Designing a minibinder for a T9SS type A sorting domain-containing protein

The target is a T9SS type A sorting domain-containing protein from Flavobacteriaceae.

Target sequence: MMKKLLKNSIVALTFLAAFSGFSQTVSDITVTATGTMGTVVTPNVTAGQVIQIESGSSFDVEFTVSVSAFFIERSFSVVKVGDPKSGDNFFNAQNLREDNGTTTTKTTTRTINVPANGMNTATGETVNIGNKHTVVLNGKAYSAAPPSTDNDWGTSTDFVIEIVAPGTLSTNSVSKEKISLSVSNGSLNVSKPADYTIYSITGVQVLRGEAIKTIDISKLSNGIYIYKTQEGTAKFVK

Starting binder sequence: DDDDEGFDEKIEGFLDDLFDNPRLNPYADLYFDQFLQWLKDNGVDNGSSEAERKRQLRKFLKKFKRRYLGQ

Here is the predicted structure of the unmutated complex.
Amino acid sequence: MMKKLLKNSIVALTFLAAFSGFSQTVSDITVTATGTMGTVVTPNVTAGQVIQIESGSSFDVEFTVSVSAFFIERSFSVVKVGDPKSGDNFFNAQNLREDNGTTTTKTTTRTINVPANGMNTATGETVNIGNKHTVVLNGKAYSAAPPSTDNDWGTSTDFVIEIVAPGTLSTNSVSKEKISLSVSNGSLNVSKPADYTIYSITGVQVLRGEAIKTIDISKLSNGIYIYKTQEGTAKFVK
Amino acid sequence: DDDDEGFDEKIEGFLDDLFDNPRLNPYADLYFDQFLQWLKDNGVDNGSSEAERKRQLRKFLKKFKRRYLGQ
């Protein structure tokens, strides 16, 4: 009885040692997000970091896998938060195998196209603004060329994407300046005078002029209008 | 879409949402620039008829709703 228990323990330790004989790491994670107003690059992404991605846009993930063995497999998955981290292939999962030769490090870039809000991925997942998804990055080392079964997956490195409205990634054009408007006695009073154009609801230029604090709008019909300057844009009702 | 009676109300609703909705109003200048640029890119200027303006704006609003509002 004691010899059988010791035998089974030795066999179990032997298998554990074989699997623990390899190491791998995921590092140098850079996310490049294409926004409505330009590209946002986030270098040095850390585990659990949340990165905003516009609905209907694309993003690139560049990451590096380092292994202690001769063959690398790299894994990339995007899954809904709370779902299993593997096998779902929510966006564009793919495993890549290559021979390291004498090189123990490989860098990969993956491009993900995010459907527009409320549209499905190729795998049938619905993408909505406000949803969060886990980006799962992993690597696998092999001791010899595939189909070798002597291999080890490392611990995955995960970060989070949050789906946001188009235009959210461009902070430089978000609000040039807040403009306060008031309408009284057929006049539009402006808190921050600048050269301006006033538009109708269908985009007709109905007034324009040089900077002035009080604009005569007495000839405009009642309705909604847009006051636009290089300093900012505001709605008013006459 | 084919039920665009009261299309003026739909344009007004878009502009109200753009300037008053806290999720959109930080970007109101950007989205209104896109509104104006859409008209320009489709050959609409101050001399264009209201019918042609509304025809182009109907396309813009459908695209905007789908992209931002999931509609």

All structures and binding effects here are computed, so they are informed guesses rather than measurements.

1. Q: Up, down or flat: how does changing the binder with Y31W and L57A affect predicted binding? A: Down, so the starting design remains the current lead. In binder helix 2, Y31 has no stable contact, whereas W31 reaches target I226. In helix 3, shortening L57 removes a faint contact with target I201 and T202. The binder shifts and makes new contacts elsewhere, but its L15 leaves target I201, its L36 leaves target K228, and its D20 loses a salt bridge to target K235. These losses may outweigh the gains.

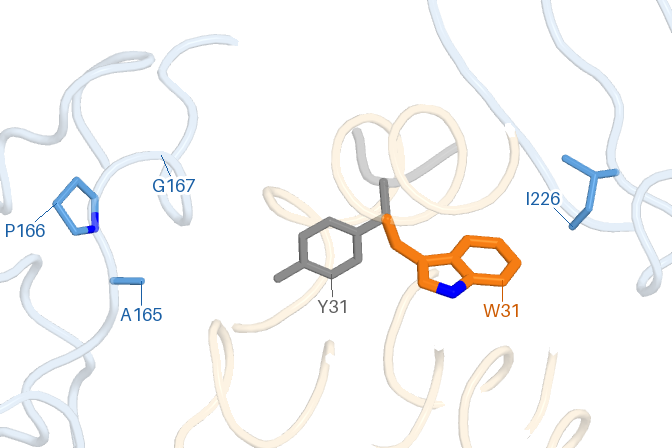
Y31W near target A165, P166, G167 and I226, with the old side chain gray, the new one orange and target residues blue. Only one of the repeated predictions is pictured each time, with dashes for its possible hydrogen bonds; the description keeps to bonds found in a majority of the models.

2. Q: After F35Q, how well is the binder expected to bind? A: Much less well than before. F35, in helix 2, rests against T202 in a target loop. Q35 instead hydrogen-bonds to the backbone of target I201, and the binder moves. The new bond seems a poor substitute for the packing of a broad aromatic ring.

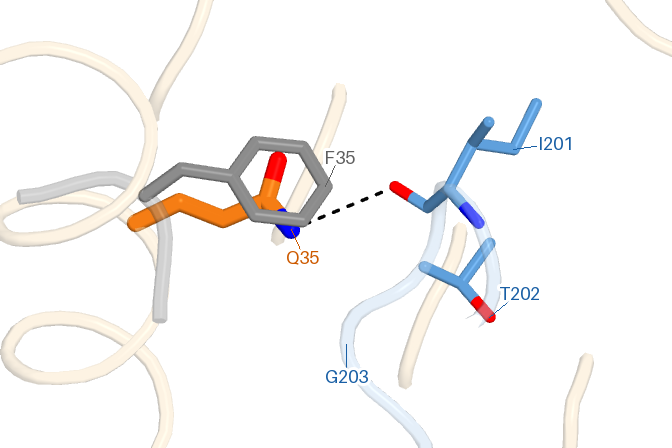
F35Q near target I201, T202 and G203, with the old binder overlaid on the new pose.

3. Q: Is the L15I variant a weaker or stronger predicted partner for the target? A: Stronger, it appears, and it becomes the current lead. In helix 1, L15 lies against target I201; I15 keeps that contact and also meets target K235. The binder repositions, and its Y68 leaves target P166. Isoleucine is as hydrophobic as leucine but branches nearer the backbone, a shape that may fit this surface better.

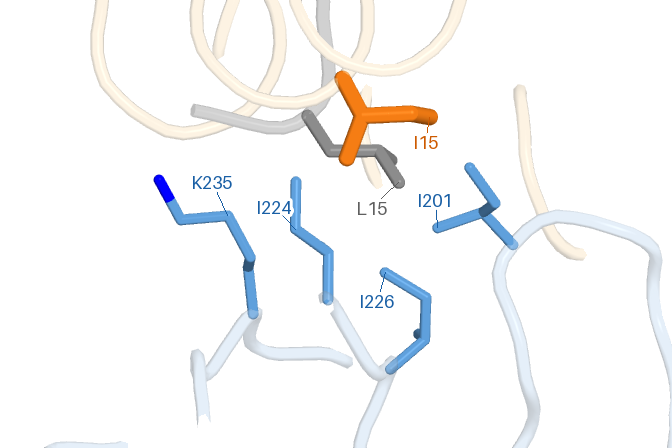
L15I near target I201, I224, I226 and K235.

4. Q: True or false: the variant with E12D and F32K is predicted to bind less tightly than the current lead. A: True, by a wide margin. In the lead, E12 of helix 1 lies against target I224, and F32 of helix 2 covers target Y199 and I226. The variant cannot be placed reliably, so its contacts are unknown. A charged lysine probably suits that hydrophobic patch poorly, though the shorter reach of D12 could also matter.

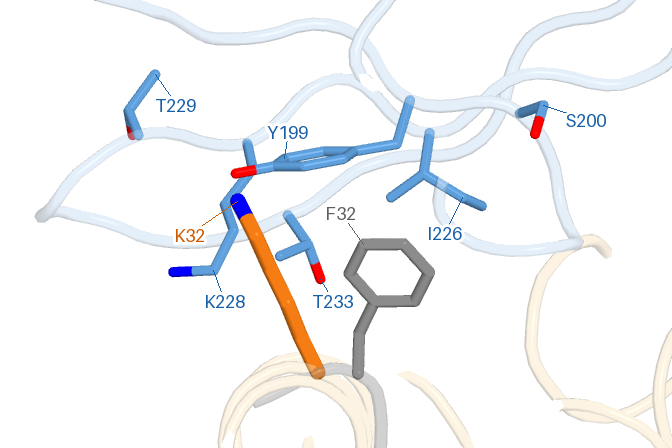
F32K near target Y199, I226, K228 and T233, with the variant overlaid on the earlier design's pose.

5. Q: Classify the variant with L36T and R53Q as affinity-enhancing, affinity-reducing or neutral in the prediction. A: Strongly affinity-reducing. In the lead, L36 of helix 2 nestles against target Y199 and K228. R53 of helix 3 lies along target T202 and V204 and hydrogen-bonds to the T202 backbone. No dependable arrangement emerges for the variant. Threonine offers less hydrophobic surface, and glutamine lacks arginine's reach and charge, so either change could be responsible.

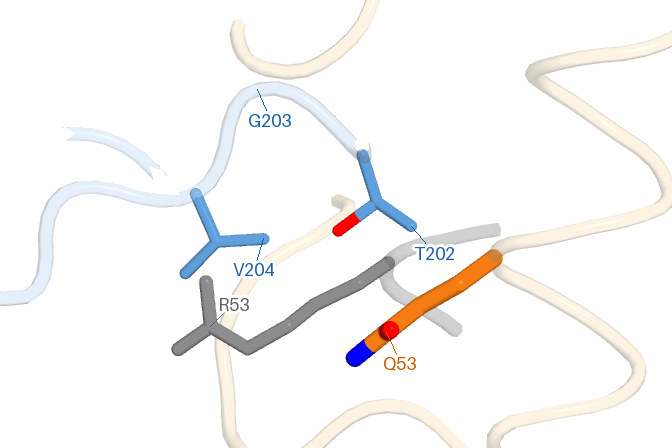
R53Q near target T202, G203 and V204.

6. Q: Does predicted binding go up, go down or stay flat with Y27W and L36I? A: Down. Binder loop position 27 makes no lasting contact with either ring. I36 keeps leucine's contact with target Y199 but loses target K228, while the binder shifts and its L57 settles against target T202. Leucine may be better shaped to span Y199 and the hydrocarbon stem of K228, although this pair does not isolate the effect.

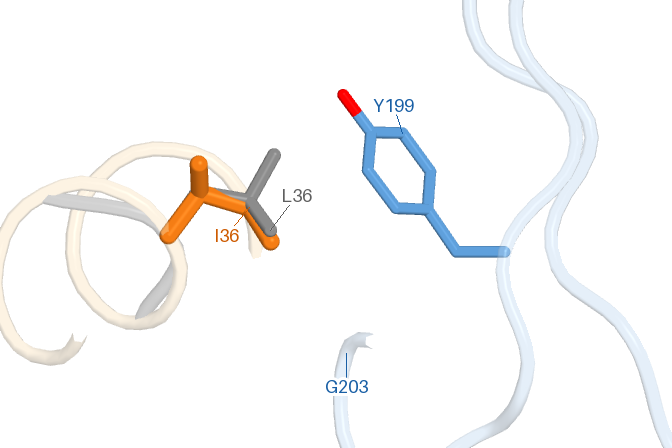
L36I near target Y199 and G203, with the old binder overlaid on the new pose.

7. Q: How well should the binder bind after D20N and F32R? A: Probably far less well than before. D20N removes the helix 1 charge that pairs with target K235. F32R replaces the ring over target Y199 and I226 with a positive side chain, close to the target's positive K228. The variant's placement is too uncertain to give contacts. As in variant 4, charge at position 32 is a suspect, but so is the loss of charge at 20.

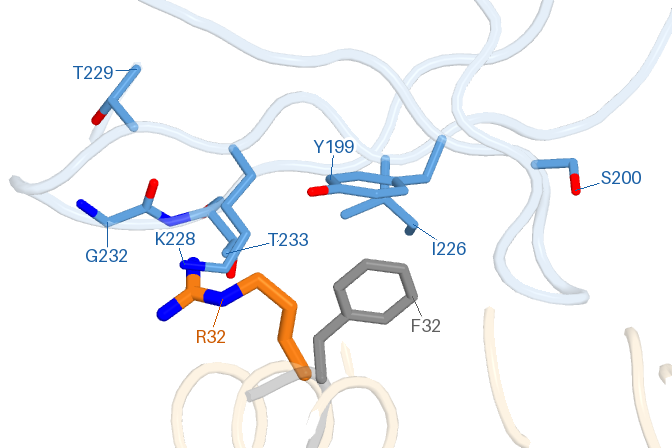
F32R near target Y199, I226, K228 and T233, with the variant overlaid on the earlier design's pose.

8. Q: Do F35L and L36F make a weaker or stronger partner in the prediction? A: Much weaker, it appears. These helix 2 neighbors trade side chains. L35 loses the contact with target T202, while F36 still meets target Y199 and K228. The binder shifts, and its F32 leaves Y199. Leucine may be too small at 35, and a ring at 36 may displace F32.

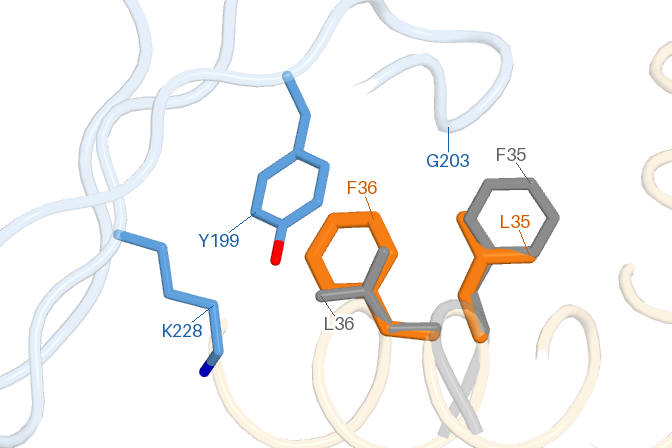
F35L and L36F near target Y199, G203 and K228, with the old binder overlaid on the new pose.

9. Q: True or false: with F35Y and L36I, the modelled binding is looser than the current lead's. A: True, it is predicted to bind less tightly. Y35 stays against target T202 and adds a hydrogen bond to its backbone, but the binder moves and its R53 loses its own bond to that backbone. I36 again keeps target Y199 and gives up K228. Tyrosine may merely take over arginine's bond, leaving nothing to offset the lost packing.

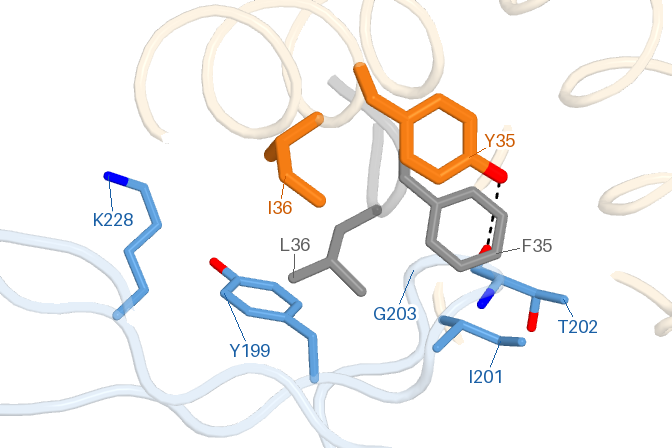
F35Y and L36I near target Y199, I201, T202, G203 and K228.

10. Q: Is E50I predicted to be affinity-enhancing, affinity-reducing or neutral? A: Affinity-reducing. E50, in helix 3, both touches and hydrogen-bonds to target T202. Isoleucine preserves the touch, but its side chain cannot hydrogen-bond, and the binder shifts. This side of the target loop seems to prefer a polar partner.

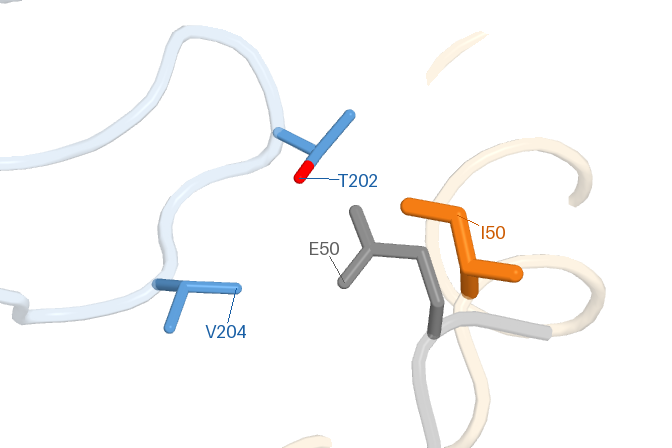
E50I near target T202 and V204.

11. Q: Up, down or flat: what do I11L and D16N do to predicted binding? A: Up, and both changes join L15I in the current lead. In helix 1, L11 keeps the contact with target I201 and extends to T202. N16 replaces a salt bridge to target K235 with a hydrogen bond. As the binder resettles, its E12 gains target I201, its I15 gains target I226, and its D29 rests against target K176 while losing a bond to the target's T233 backbone. Better seating of helix 1 may explain the gain, but neither change can be credited alone.

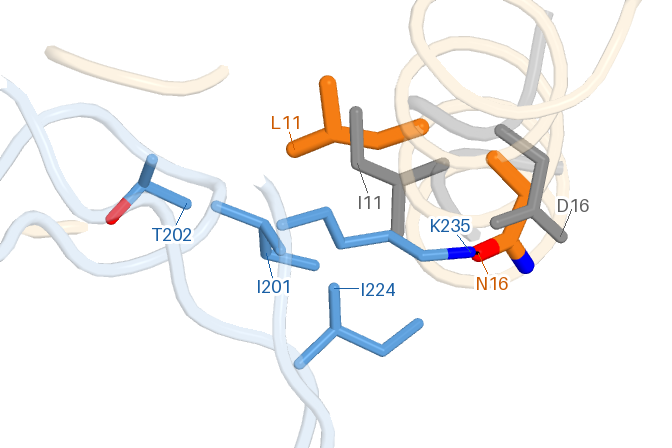
I11L and D16N near target I201, T202, I224 and K235.

12. Q: After D2E and R66K, how well is the binder expected to bind? A: Probably about as well as before, so the lead is unchanged. Position 2 is in a loop near the binder's N-terminus, and position 66 is in helix 3. Neither has a stable target contact before or after, and both keep their charge, which fits the lack of a clear effect.

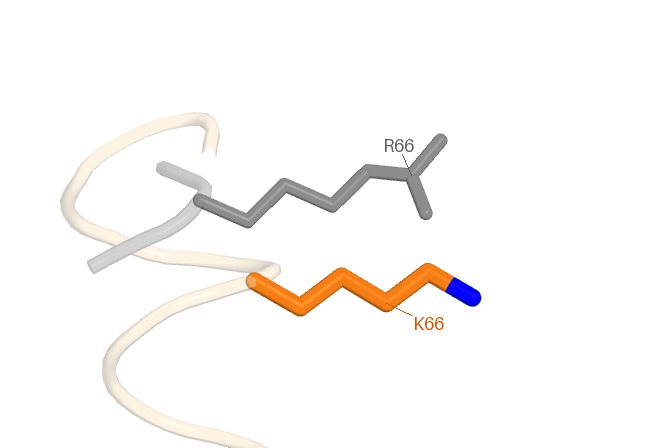
R66K, with no target residue close enough to be drawn.

13. Q: Is the variant with E12L and D20L a weaker or stronger predicted partner? A: Far weaker, it appears. E12 lies against target I201 and I224, which L12 only grazes. L20 just brushes target K235 and cannot form the salt bridge that D20 makes. Binder Y27 gains target P166, but binder L11 leaves target T202, I15 leaves target I226, and D29 loses a salt bridge to target K228. Here, more hydrophobic side chains seem to loosen the fit of helix 1.

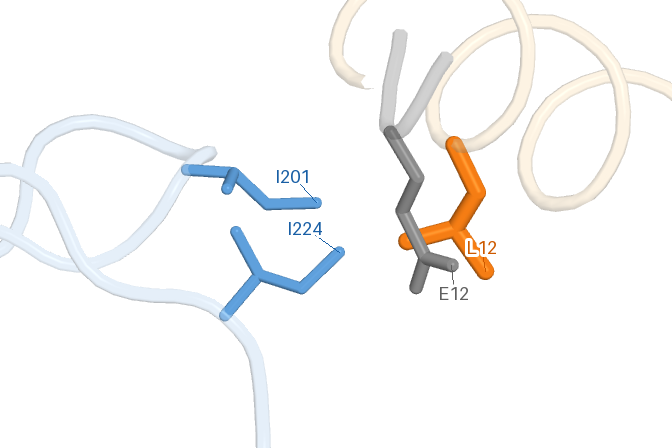
E12L near target I201 and I224.

14. Q: True or false: D20E with F35Q gives looser computed binding than the current lead. A: True, and the predicted drop is large. D20E lengthens the acid that pairs with target K235, while F35Q removes the ring from target T202. The variant has no trustworthy placement. F35Q was damaging alone in variant 2, so it is the likelier cause, and the effect of E20 remains open.

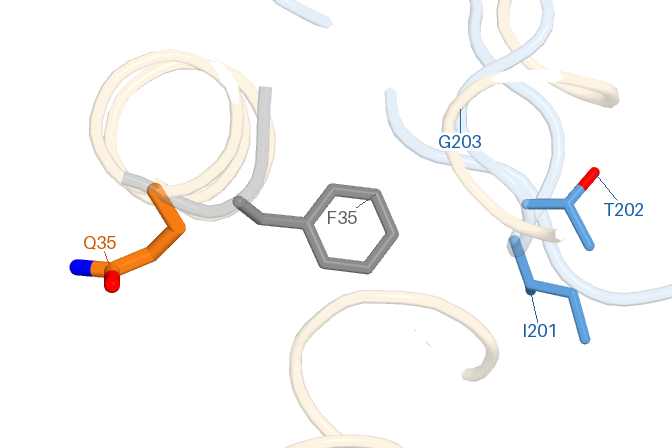
F35Q near target I201, T202 and G203, with the variant overlaid on the earlier design's pose.

15. Q: Classify the predicted effect of L57F: affinity-enhancing, affinity-reducing or neutral? A: Strongly affinity-reducing. L57, in helix 3, now rests on target T202, but F57 finds no stable contact. Helix 1 suffers too: L11 leaves target T202, E12 leaves target I201, and I15 leaves target I226. The bulkier ring may disturb how the binder's helices fit together around the target loop.

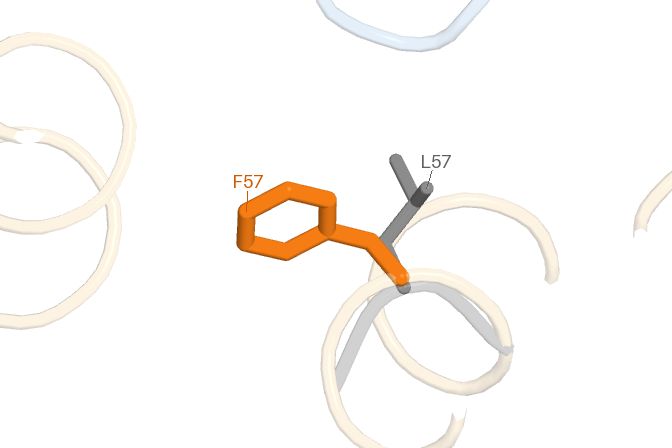
L57F, with the old binder overlaid on the new pose and no target residue close enough to be drawn.

16. Q: With F19L and F35Q, is predicted binding up, down or flat? A: Sharply down. In the lead, F19 of helix 1 spreads across target strand residues I226, T233, A234 and K235, and F35 rests on target T202. With both rings gone, the complex cannot be modelled reliably. Leucine would offer less surface at 19, but F35Q could account for the drop by itself.

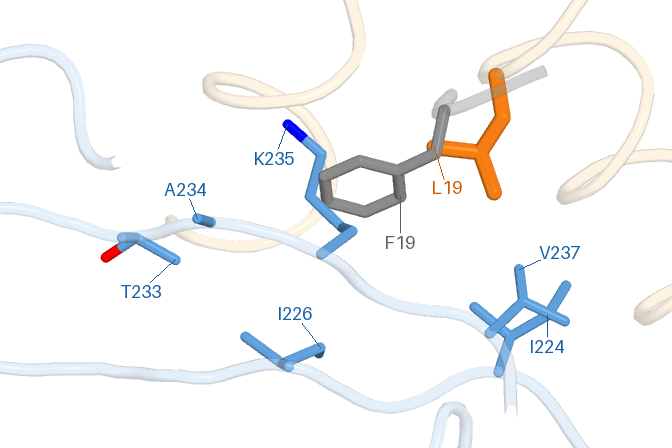
F19L near target I224, I226, T233, A234, K235 and V237.

17. Q: How well is the binder expected to bind after I15L and L39G? A: Much less well than before. Restoring L15 keeps target I201 but loses I226. G39, in helix 2, gives up leucine's faint contact with target T202 and G203. The binder shifts: its F35 gains target G203, but its L11 leaves target T202. Binder D29 gains a bond to the target's T233 backbone while losing its packing there and its salt bridge to target K228. The result agrees with variant 3, though glycine may also destabilize helix 2.

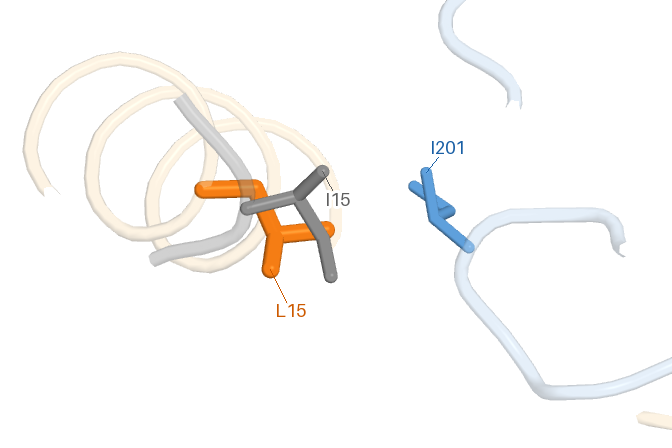
I15L near target I201, with the old binder overlaid on the new pose.

The best design overall is variant 11, which carries I11L, L15I and D16N. It is predicted to bind better than the starting design, with a confidently modelled interface.

Final binder sequence: DDDDEGFDEKLEGFINDLFDNPRLNPYADLYFDQFLQWLKDNGVDNGSSEAERKRQLRKFLKKFKRRYLGQ

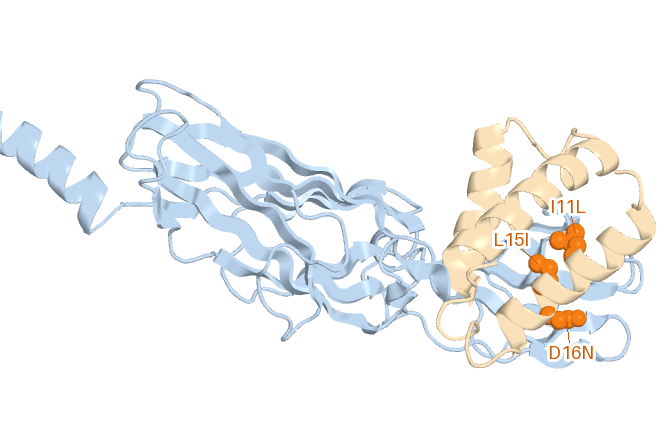
The whole final complex, with the target pale blue, the binder pale orange and the side chains that differ from the start shown as orange spheres.

The predictions favor closely fitted hydrophobic side chains on binder helices 1 and 2. Binder L11 and I15 flank target I201, with I15 also reaching I226. The rings of binder F19 and F32 cover the strands around target I226, and binder L36 spans target Y199 and K228. The target's T202 loop appears to want phenylalanine at binder position 35, leucine at 57, and hydrogen-bonding partners such as binder E50 and R53. Among the other polar contacts, binder D20 and N16 meet target K235, binder D29 and D33 pair with target K228, and the long side chain of binder E12 lies against target I201 and I224.

Single changes give the clearest guidance: the predictions favor isoleucine over leucine at binder position 15 and disfavor glutamine at 35, isoleucine at 50 and phenylalanine at 57. Paired changes argue, less firmly, against positive charge at 32, replacing L36, and removing the acids at 12 and 20. A new hydrogen bond or a larger hydrophobic side chain is best avoided when it costs existing contacts.